The target is the Arf-GAP domain of human Arf-GAP with coiled-coil, ANK repeat and PH domain-containing protein 2: ESALQRVQCIPGNASCCDCGLADPRWASINLGITLCIECSGIHRSLGVHFSKVRSLTLDTWEPELLKLMCELGNDVINRVYEANVEKMGIKKPQPGQRQEKEAYIRAKYVERKFVDKYSISL

The starting design is a 79-residue minibinder: SREKRIQAQLIAENYALPVETIQVAKVNLDAEDARGEISQAEYRRIKRALDIFEKFLKRELRLARRQLAREERAERAAQ

Co-folded model of the target and the binder:
Amino acid sequence: ESALQRVQCIPGNASCCDCGLADPRWASINLGITLCIECSGIHRSLGVHFSKVRSLTLDTWEPELLKLMCELGNDVINRVYEANVEKMGIKKPQPGQRQEKEAYIRAKYVERKFVDKYSISL
Amino acid sequence: SREKRIQAQLIAENYALPVETIQVAKVNLDAEDARGEISQAEYRRIKRALDIFEKFLKRELRLARRQLAREERAERAAQ
């Protein structure tokens, strides 16, 4: 069973984590997410300390990394990194909107603008 | 080697902040469960995934801190 087949079956992974494009064939191995080719290119520009991009179809996968990808998933990661996107009225970018995608991805992973903070006497 | 030390420090900082964020996400998930807003199957699945992610990030943080210490020693030795 290929890495692509195993990873894409995980909830949320059939669509790009950041823009929703179907059939993502790239991954970030330190974030545990699947990405379309354009978003994967943007992730590469962030630097390896933020995102380590790998191909699900052409790269070799260590068993431990593949297992990690199968235990996480876009929907779980987005509970963390997109926790407040709807509350903040932020529009998730669409496939093909490169400038919007680049700004969104930097805000999401570099600036971490959409994560929850402590639940302080709510 | 200064570039390598700075890179190692940035990597460590990048893993430390998300650990705290995951812990907040777990608290919020437990609250959803207590309010009956999530099925038991979904709660267990998400909780397990967050636990695994937290462990992964803590391991990466430990490794990054060890690498930072190595780069700091190498930088001192070159002076």

The site centres on a nonpolar patch formed by the target's helical residues Leu68, Leu72, Val76, Ile77 and Val80, with charged Glu71, Asp75 and Arg79 alongside. The binder's second helix lies against this surface, while its first also reaches the target loops carrying His49, Phe50 and the stretch from Arg112 to Tyr118.

All structures and binding effects here are model predictions, so experiments might show something different. Each candidate mutates the working design, meaning the best binder so far.

Can you say whether tyrosine in place of Ala49, on the binder's second helix, hurts or helps binding? It is predicted to hurt. Alanine rests against the target's Val76, whereas tyrosine also reaches Glu71, Leu72, Gly73 and Ile77 and hydrogen-bonds to the Gly73 backbone. Meanwhile, the first helix loses contacts with the target's Phe50, Arg112 and Tyr118. Accommodating so large a ring may disturb the fit elsewhere, and alanine stays.

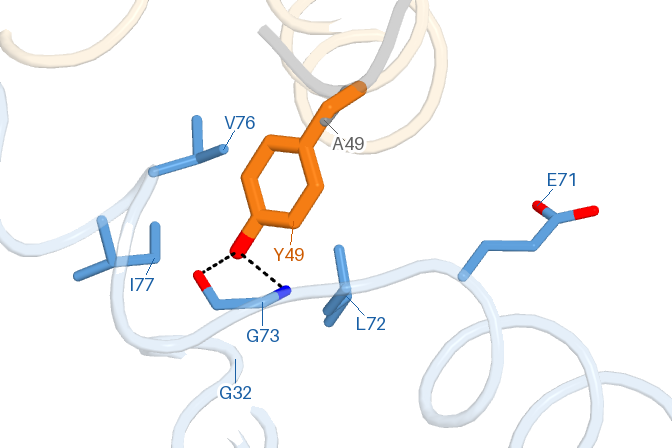
Tyrosine (orange) in place of Ala49 (gray), with target residues in blue, including Leu72, Gly73 and Val76. In every panel, a dashed line is a polar contact in that particular model; the text goes by what most predictions agree on, which may be fewer bonds.

Would lysine in place of Arg45, on the second helix, hurt the binder's grip? No, predicted binding holds steady. Arginine forms a salt bridge with the target's Asp75, while the shorter lysine keeps the charge but only grazes the target's Pro11. That bridge therefore appears dispensable, although with nothing gained the working design keeps arginine.

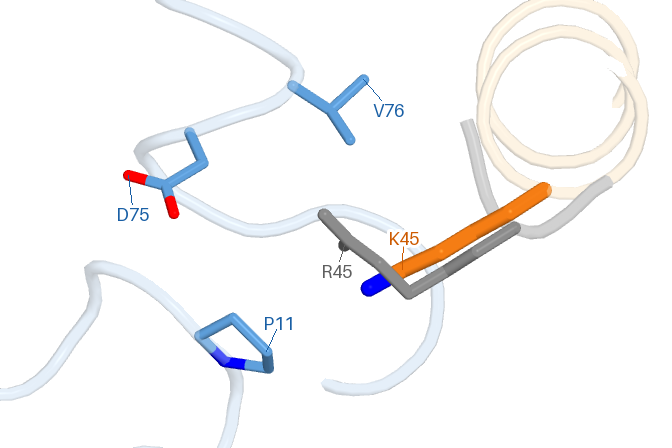
Lysine in place of Arg45, near the target's Pro11, Asp75 and Val76.

Does tryptophan in place of Ile52, also on the second helix, make a better binder? No, it is predicted to make a worse one. Isoleucine lies against the target's Glu71, and tryptophan extends that contact to Leu68. The target's Arg112 also switches hydrogen-bond partners, from the binder's Thr21 to Asn14. These contacts do not clearly explain the decline, and isoleucine remains.

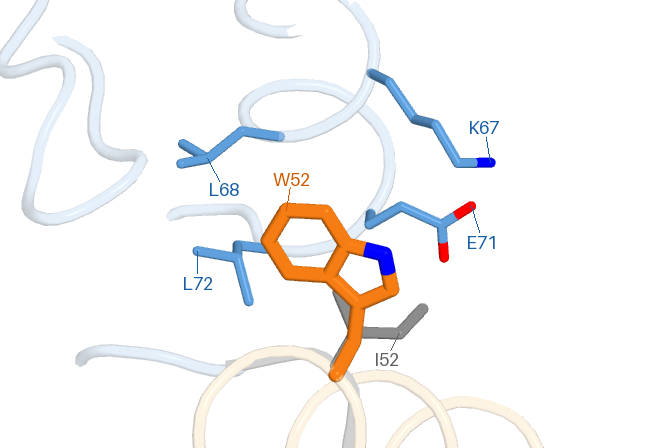
Tryptophan in place of Ile52, beside the target's Leu68, Glu71 and Leu72.

With isoleucine in place of both Val24 on the first helix and Ala49 on the second, does the candidate bind less or more avidly than the working design? More avidly, the prediction says. Ile49 touches the target's Leu72 as well as Val76, a natural match of aliphatic side chains. Position 24 keeps the target's Lys117 but trades Asp116 and Tyr118 for Ile120, and the binder's Glu20 gains a salt bridge to the target's Arg112. This comparison cannot divide the credit, and both mutations are carried forward.

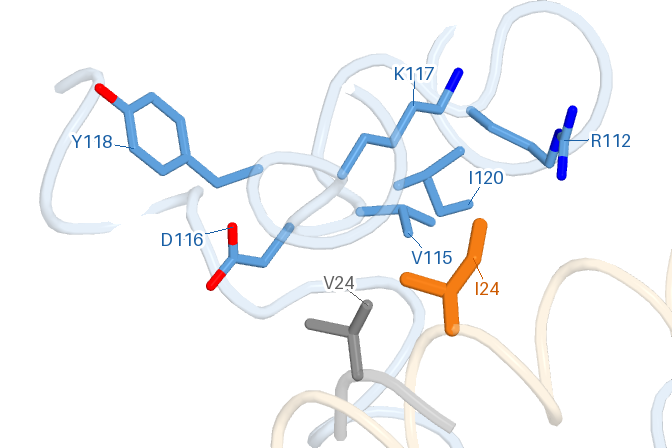
Isoleucine in place of Val24, with target residues including Asp116, Lys117, Tyr118 and Ile120.

Could you say whether the binder attaches better with leucine in place of Pro18, on the first helix, and alanine in place of Ile49? No, it is expected to attach about as before. Proline only brushes the target's Asn30 and Tyr81, whereas leucine settles against Tyr81. Ala49 still meets the target's Leu72 and Val76, though with less side chain to offer. The mutations could be neutral or could cancel, and neither is adopted here.

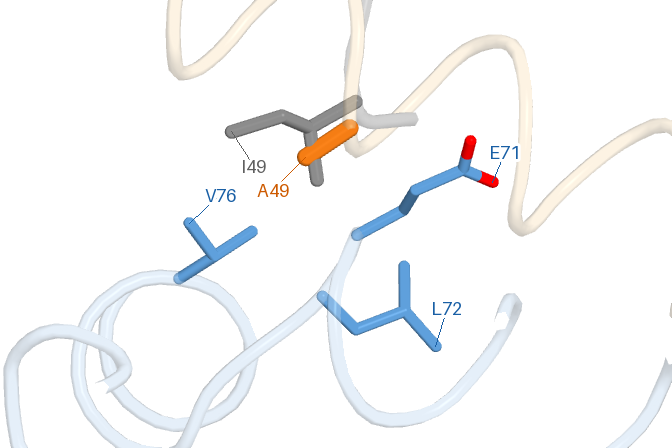
Alanine in place of Ile49, facing the target's Glu71, Leu72 and Val76.

Does alanine in place of Ile49, on its own, hurt or help? It hurts modelled binding. Position 49 keeps the target's Val76 but loses Leu72, and the binder shifts on the site. Isoleucine thus contributes in this setting, and it stays. The previous candidate differs from this one only by having Leu18, which suggests that leucine compensates there, perhaps through the target's Tyr81.

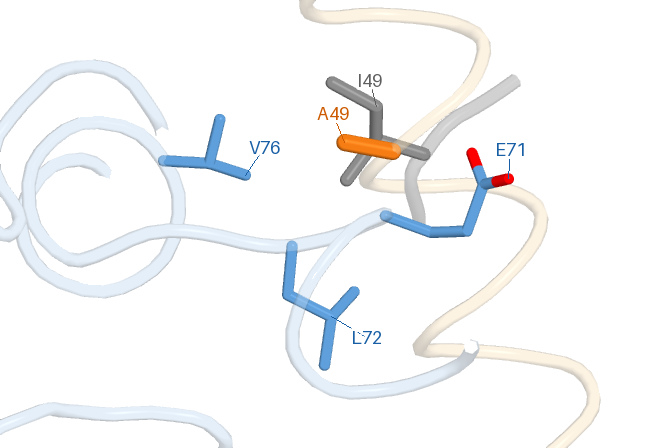
Alanine in place of Ile49, with the target's Glu71, Leu72 and Val76 drawn.

Would it hurt the binder's grip to combine methionine in place of Gln7, leucine in place of Pro18, valine in place of Ile24 and alanine in place of Ile49? No, the predicted grip improves slightly. Early in the first helix, Gln7 has no lasting partner, but methionine reaches the target's nonpolar Val48. Leu18 again meets the target's Tyr81, Val24 returns to its Asp116 and Tyr118, and Ala49 touches only its Val76.

All four mutations enter the working design. Since two restore starting residues, the net changes are Met7 and Leu18, and added nonpolar contact along the first helix is a plausible source of the gain.

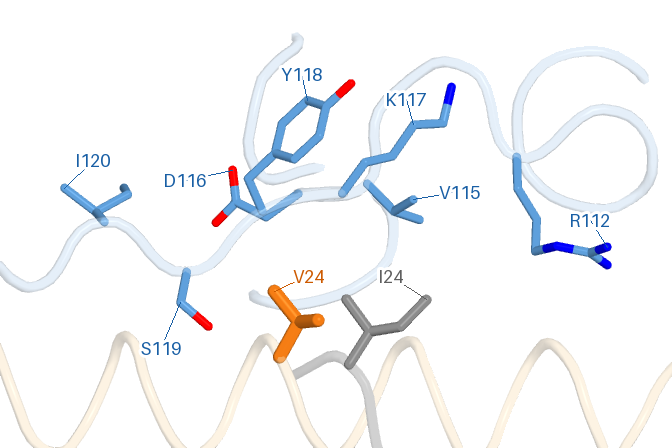
Valine in place of Ile24, with target residues including Asp116, Lys117, Tyr118 and Ile120.

Do tyrosine in place of Asn14 and tryptophan in place of Phe56, one on each helix, make a better binder? No, the prediction is for a worse one. Asn14 hydrogen-bonds to the target's Arg112 and His49 backbone; tyrosine instead lies against His49 and Phe50 and bonds to the Tyr109 backbone. Trp56 meets the same target residues as phenylalanine, Asn30 and Leu68. The binder's Met7, Leu10 and Ile11 lose their hold on the target's Val48 and His49, so added bulk may unseat that end. Either mutation could be responsible, and both are dropped.

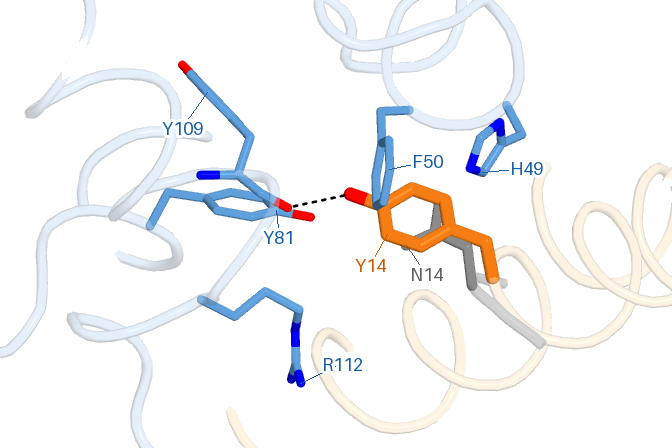
Tyrosine in place of Asn14, among the target's His49, Phe50, Tyr109 and Arg112.

Is binding less or more avid with serine in place of Asn28, glutamate in place of Leu29, phenylalanine in place of Arg45 and glutamine in place of Leu50? Far less avid, by prediction. In the working design, Asn28 on the first helix hydrogen-bonds to the target's Asp116 and nearby backbone, and Leu50 on the second covers the target's Val76. The binder's Leu29 and Arg45 make only glancing contact. Shortening a hydrogen-bonding residue and making a nonpolar one polar could both cost something, but the candidate cannot be placed reliably on the target, so the cause is uncertain. It is set aside.

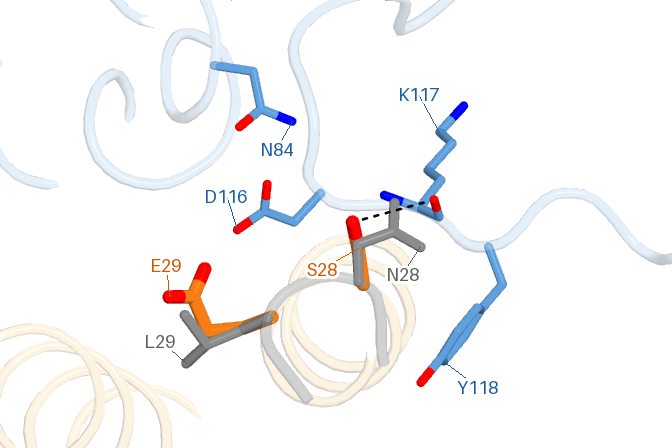
Serine in place of Asn28 and glutamate in place of Leu29, with the old binder laid onto the new pose near the target's Asn84, Asp116, Lys117 and Tyr118.

Does the binder attach better with tryptophan in place of Glu32, on the first helix? No, it is computed to attach less well. Glutamate forms a salt bridge with the target's Arg79, while the uncharged ring merely skims Arg79 and Asp116. The binder's Leu18 also loses the target's Tyr81. A charge pair seems to be exchanged for very little packing, and glutamate stays.

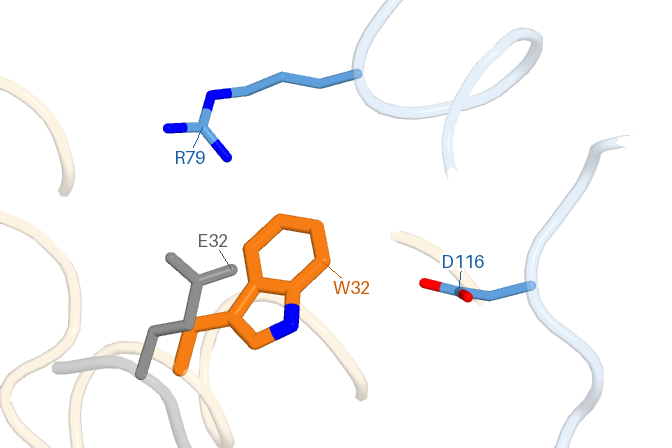
Tryptophan in place of Glu32, near the target's Arg79 and Asp116.

Can you say whether histidine in place of Leu10 and serine in place of Leu18, both on the first helix, hurt or help? Neither, according to the prediction. The leucines' contacts with the target's His49 and Tyr81 disappear, but Ser18 hydrogen-bonds to the target's Arg112, and the binder's Glu60 pairs with the target's Lys52. New polar contacts may offset the lost packing, so leucine need not be the only workable residue at position 18. The working design is unchanged.

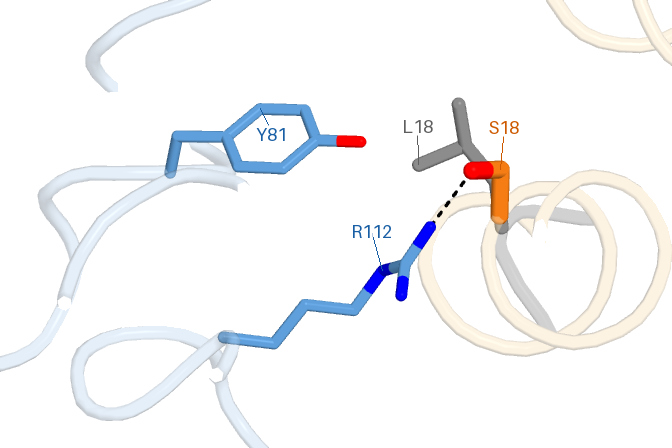
Serine in place of Leu18, with the target's Tyr81 and Arg112.

Would methionine in place of Ile22, on the first helix, hurt the binder's grip? No, it is predicted to improve it slightly. Isoleucine sits against the target's Val80, which methionine hardly reaches, so the local contact does not explain the gain. Elsewhere, the binder's Asn14 settles on the target's His49, and the target's Arg112 bonds to the binder's Thr21 instead of Asn14, while Met7 leaves the target's Val48. A flexible, unbranched side chain may let the helix seat differently. Met22 is carried forward.

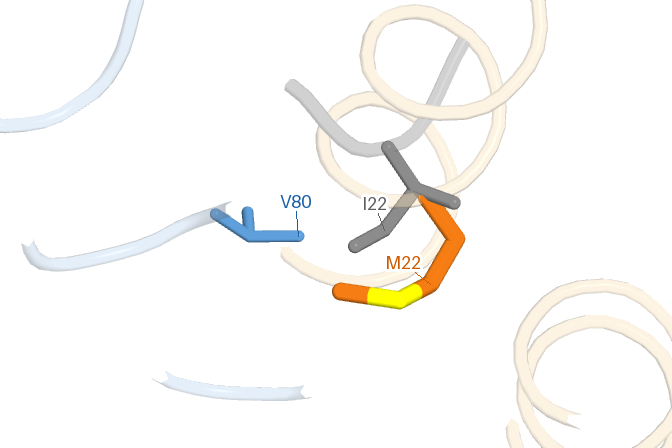
Methionine in place of Ile22, beside the target's Val80.

Does phenylalanine in place of Asn14 make a better binder? No, its predicted binding is about the same. Both side chains lie against the target's His49 and Phe50, so this first-helix position can evidently accommodate a ring. That cautions against blaming ring size at position 14 alone for the earlier result with Tyr14 and Trp56. Asparagine is retained.

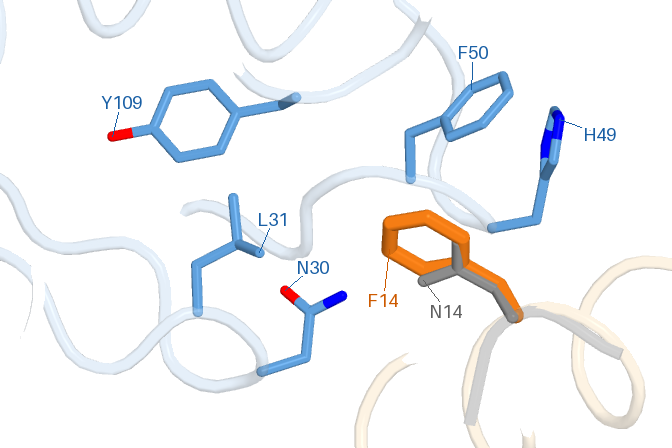
Phenylalanine in place of Asn14, with target residues including Asn30, His49 and Phe50.

With glutamine in place of Val24, does the candidate bind less or more avidly? About equally avidly, in the model. Valine touches the target's Lys117 and Tyr118, whereas the longer, polar glutamine meets Ser119. The binder's Asn28 and Arg48 lose their links to the target's Asp116 and Glu71, while packing appears elsewhere along the first helix. This target loop seems to accept varied partners, and valine stays.

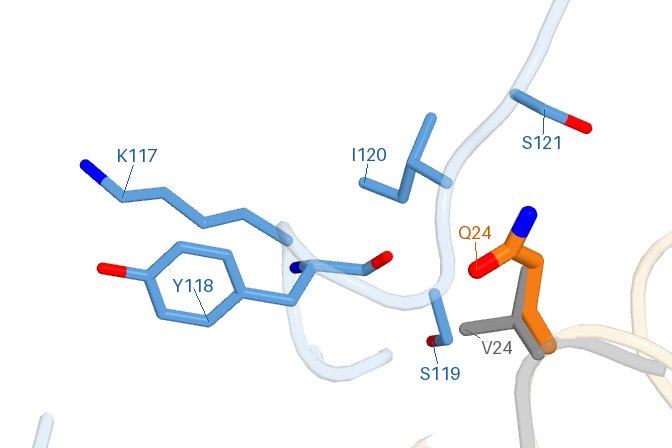
Glutamine in place of Val24, alongside the target's Lys117 through Ser121.

Could you say whether the binder attaches better with tryptophan in place of Met22, lysine in place of Asn28, tyrosine in place of Arg48 and methionine in place of Ala49? No, it is predicted to attach far less well. Beforehand, Asn28 bonds to the target's Asp116, Arg48 pairs with its Glu71, Ala49 fits against its Leu72 and Val76, and Met22 grazes its Val80. Afterwards, no dependable bound arrangement emerges. Extra bulk on both helices and altered polar partners are possible causes, but no single mutation can be blamed, and none is kept.

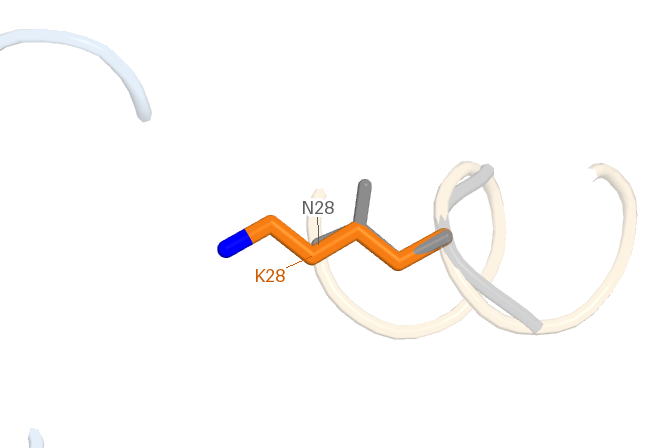
Lysine in place of Asn28, with the old binder laid onto the new pose and no target residue close enough to draw.

Do aspartate in place of Leu17, on the first helix, and histidine in place of Arg45, on the second, hurt or help? Together they hurt predicted binding. Asp17 turns a packing contact with the target's Arg112 into a salt bridge, while His45 gives up the bridge to the target's Asp75. The binder's Asn14 also loses its packing against the target's His49 and Phe50. Since lysine at position 45 sheds the same bridge harmlessly, lost packing may matter more, though neither mutation is isolated. Both are discarded.

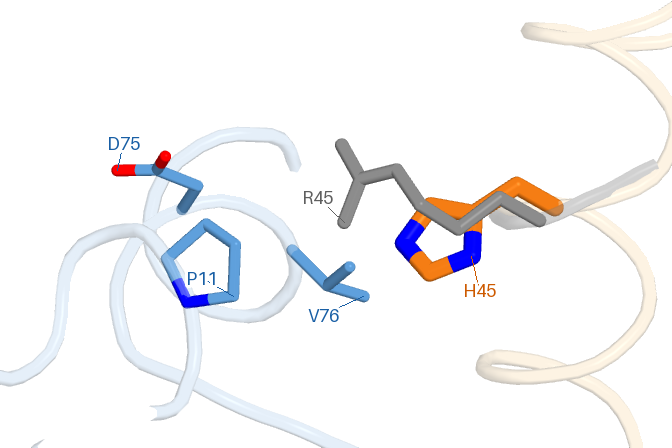
Histidine in place of Arg45, near the target's Pro11, Asp75 and Val76.

Would threonine in place of Ile11 and tryptophan in place of Glu20, both on the first helix, hurt the binder's grip? No, binding is expected to hold steady. The smaller threonine nearly loses isoleucine's contact with the target's His49, while tryptophan lies against the target's Tyr118, which glutamate only brushes. A loss at one loop may balance a gain at the other, and neither mutation is taken up.

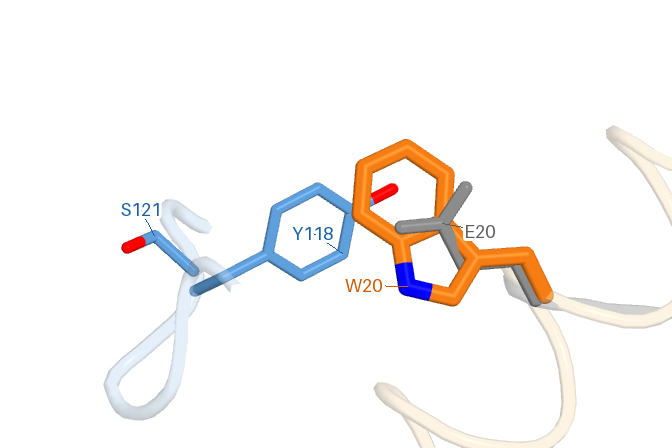
Tryptophan in place of Glu20, with the target's Tyr118 and Ser121.

The best design overall carries methionine in place of Gln7, leucine in place of Pro18 and methionine in place of Ile22. It is predicted to bind far better than the start, with a confidently modelled interface.

Its sequence is: SREKRIMAQLIAENYALLVETMQVAKVNLDAEDARGEISQAEYRRIKRALDIFEKFLKRELRLARRQLAREERAERAAQ

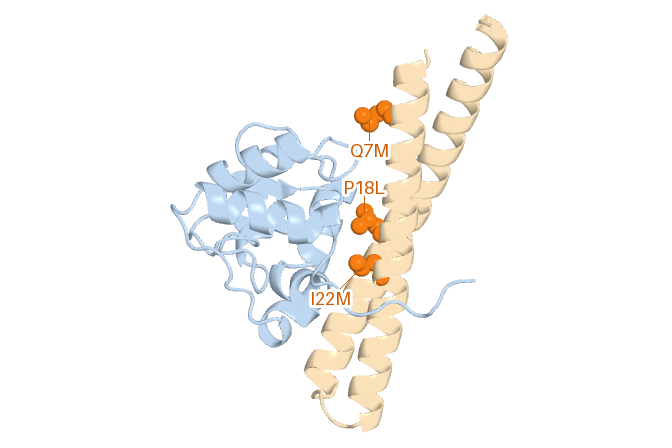
The whole final complex, with the target pale blue, the binder pale orange and the side chains that differ from the start as orange spheres.

The predictions favor a binder whose second helix covers the target's nonpolar patch. The binder's Phe53 meets the target's Leu31, Leu72 and Ile77, Phe56 meets its Leu65 and Leu68, and Ile46, Ala49 and Leu50 gather around its Val76. Position 49 suits alanine or isoleucine, with isoleucine ahead in the one direct comparison. At the rim, the predictions favor glutamate at binder position 32, opposite the target's Arg79. The binder's Asn28, Arg45 and Arg48 add polar links, though each link can lapse without a net predicted cost.

Along the first helix, the favored design sets Leu10, Ile11 and Asn14 against the target's His49, and Leu17 and Thr21 against its Arg112. Leucine at binder position 18 and methionine at 22 have the most direct support, although neither makes a firm contact in the final model, while positions 14 and 24 tolerate some variety. The predictions argue against tyrosine at 49, tryptophan at 32 or 52, and the tested combinations that replace Asn28 while remodelling the second helix. On this target, a larger side chain that touches more residues does not reliably improve predicted binding.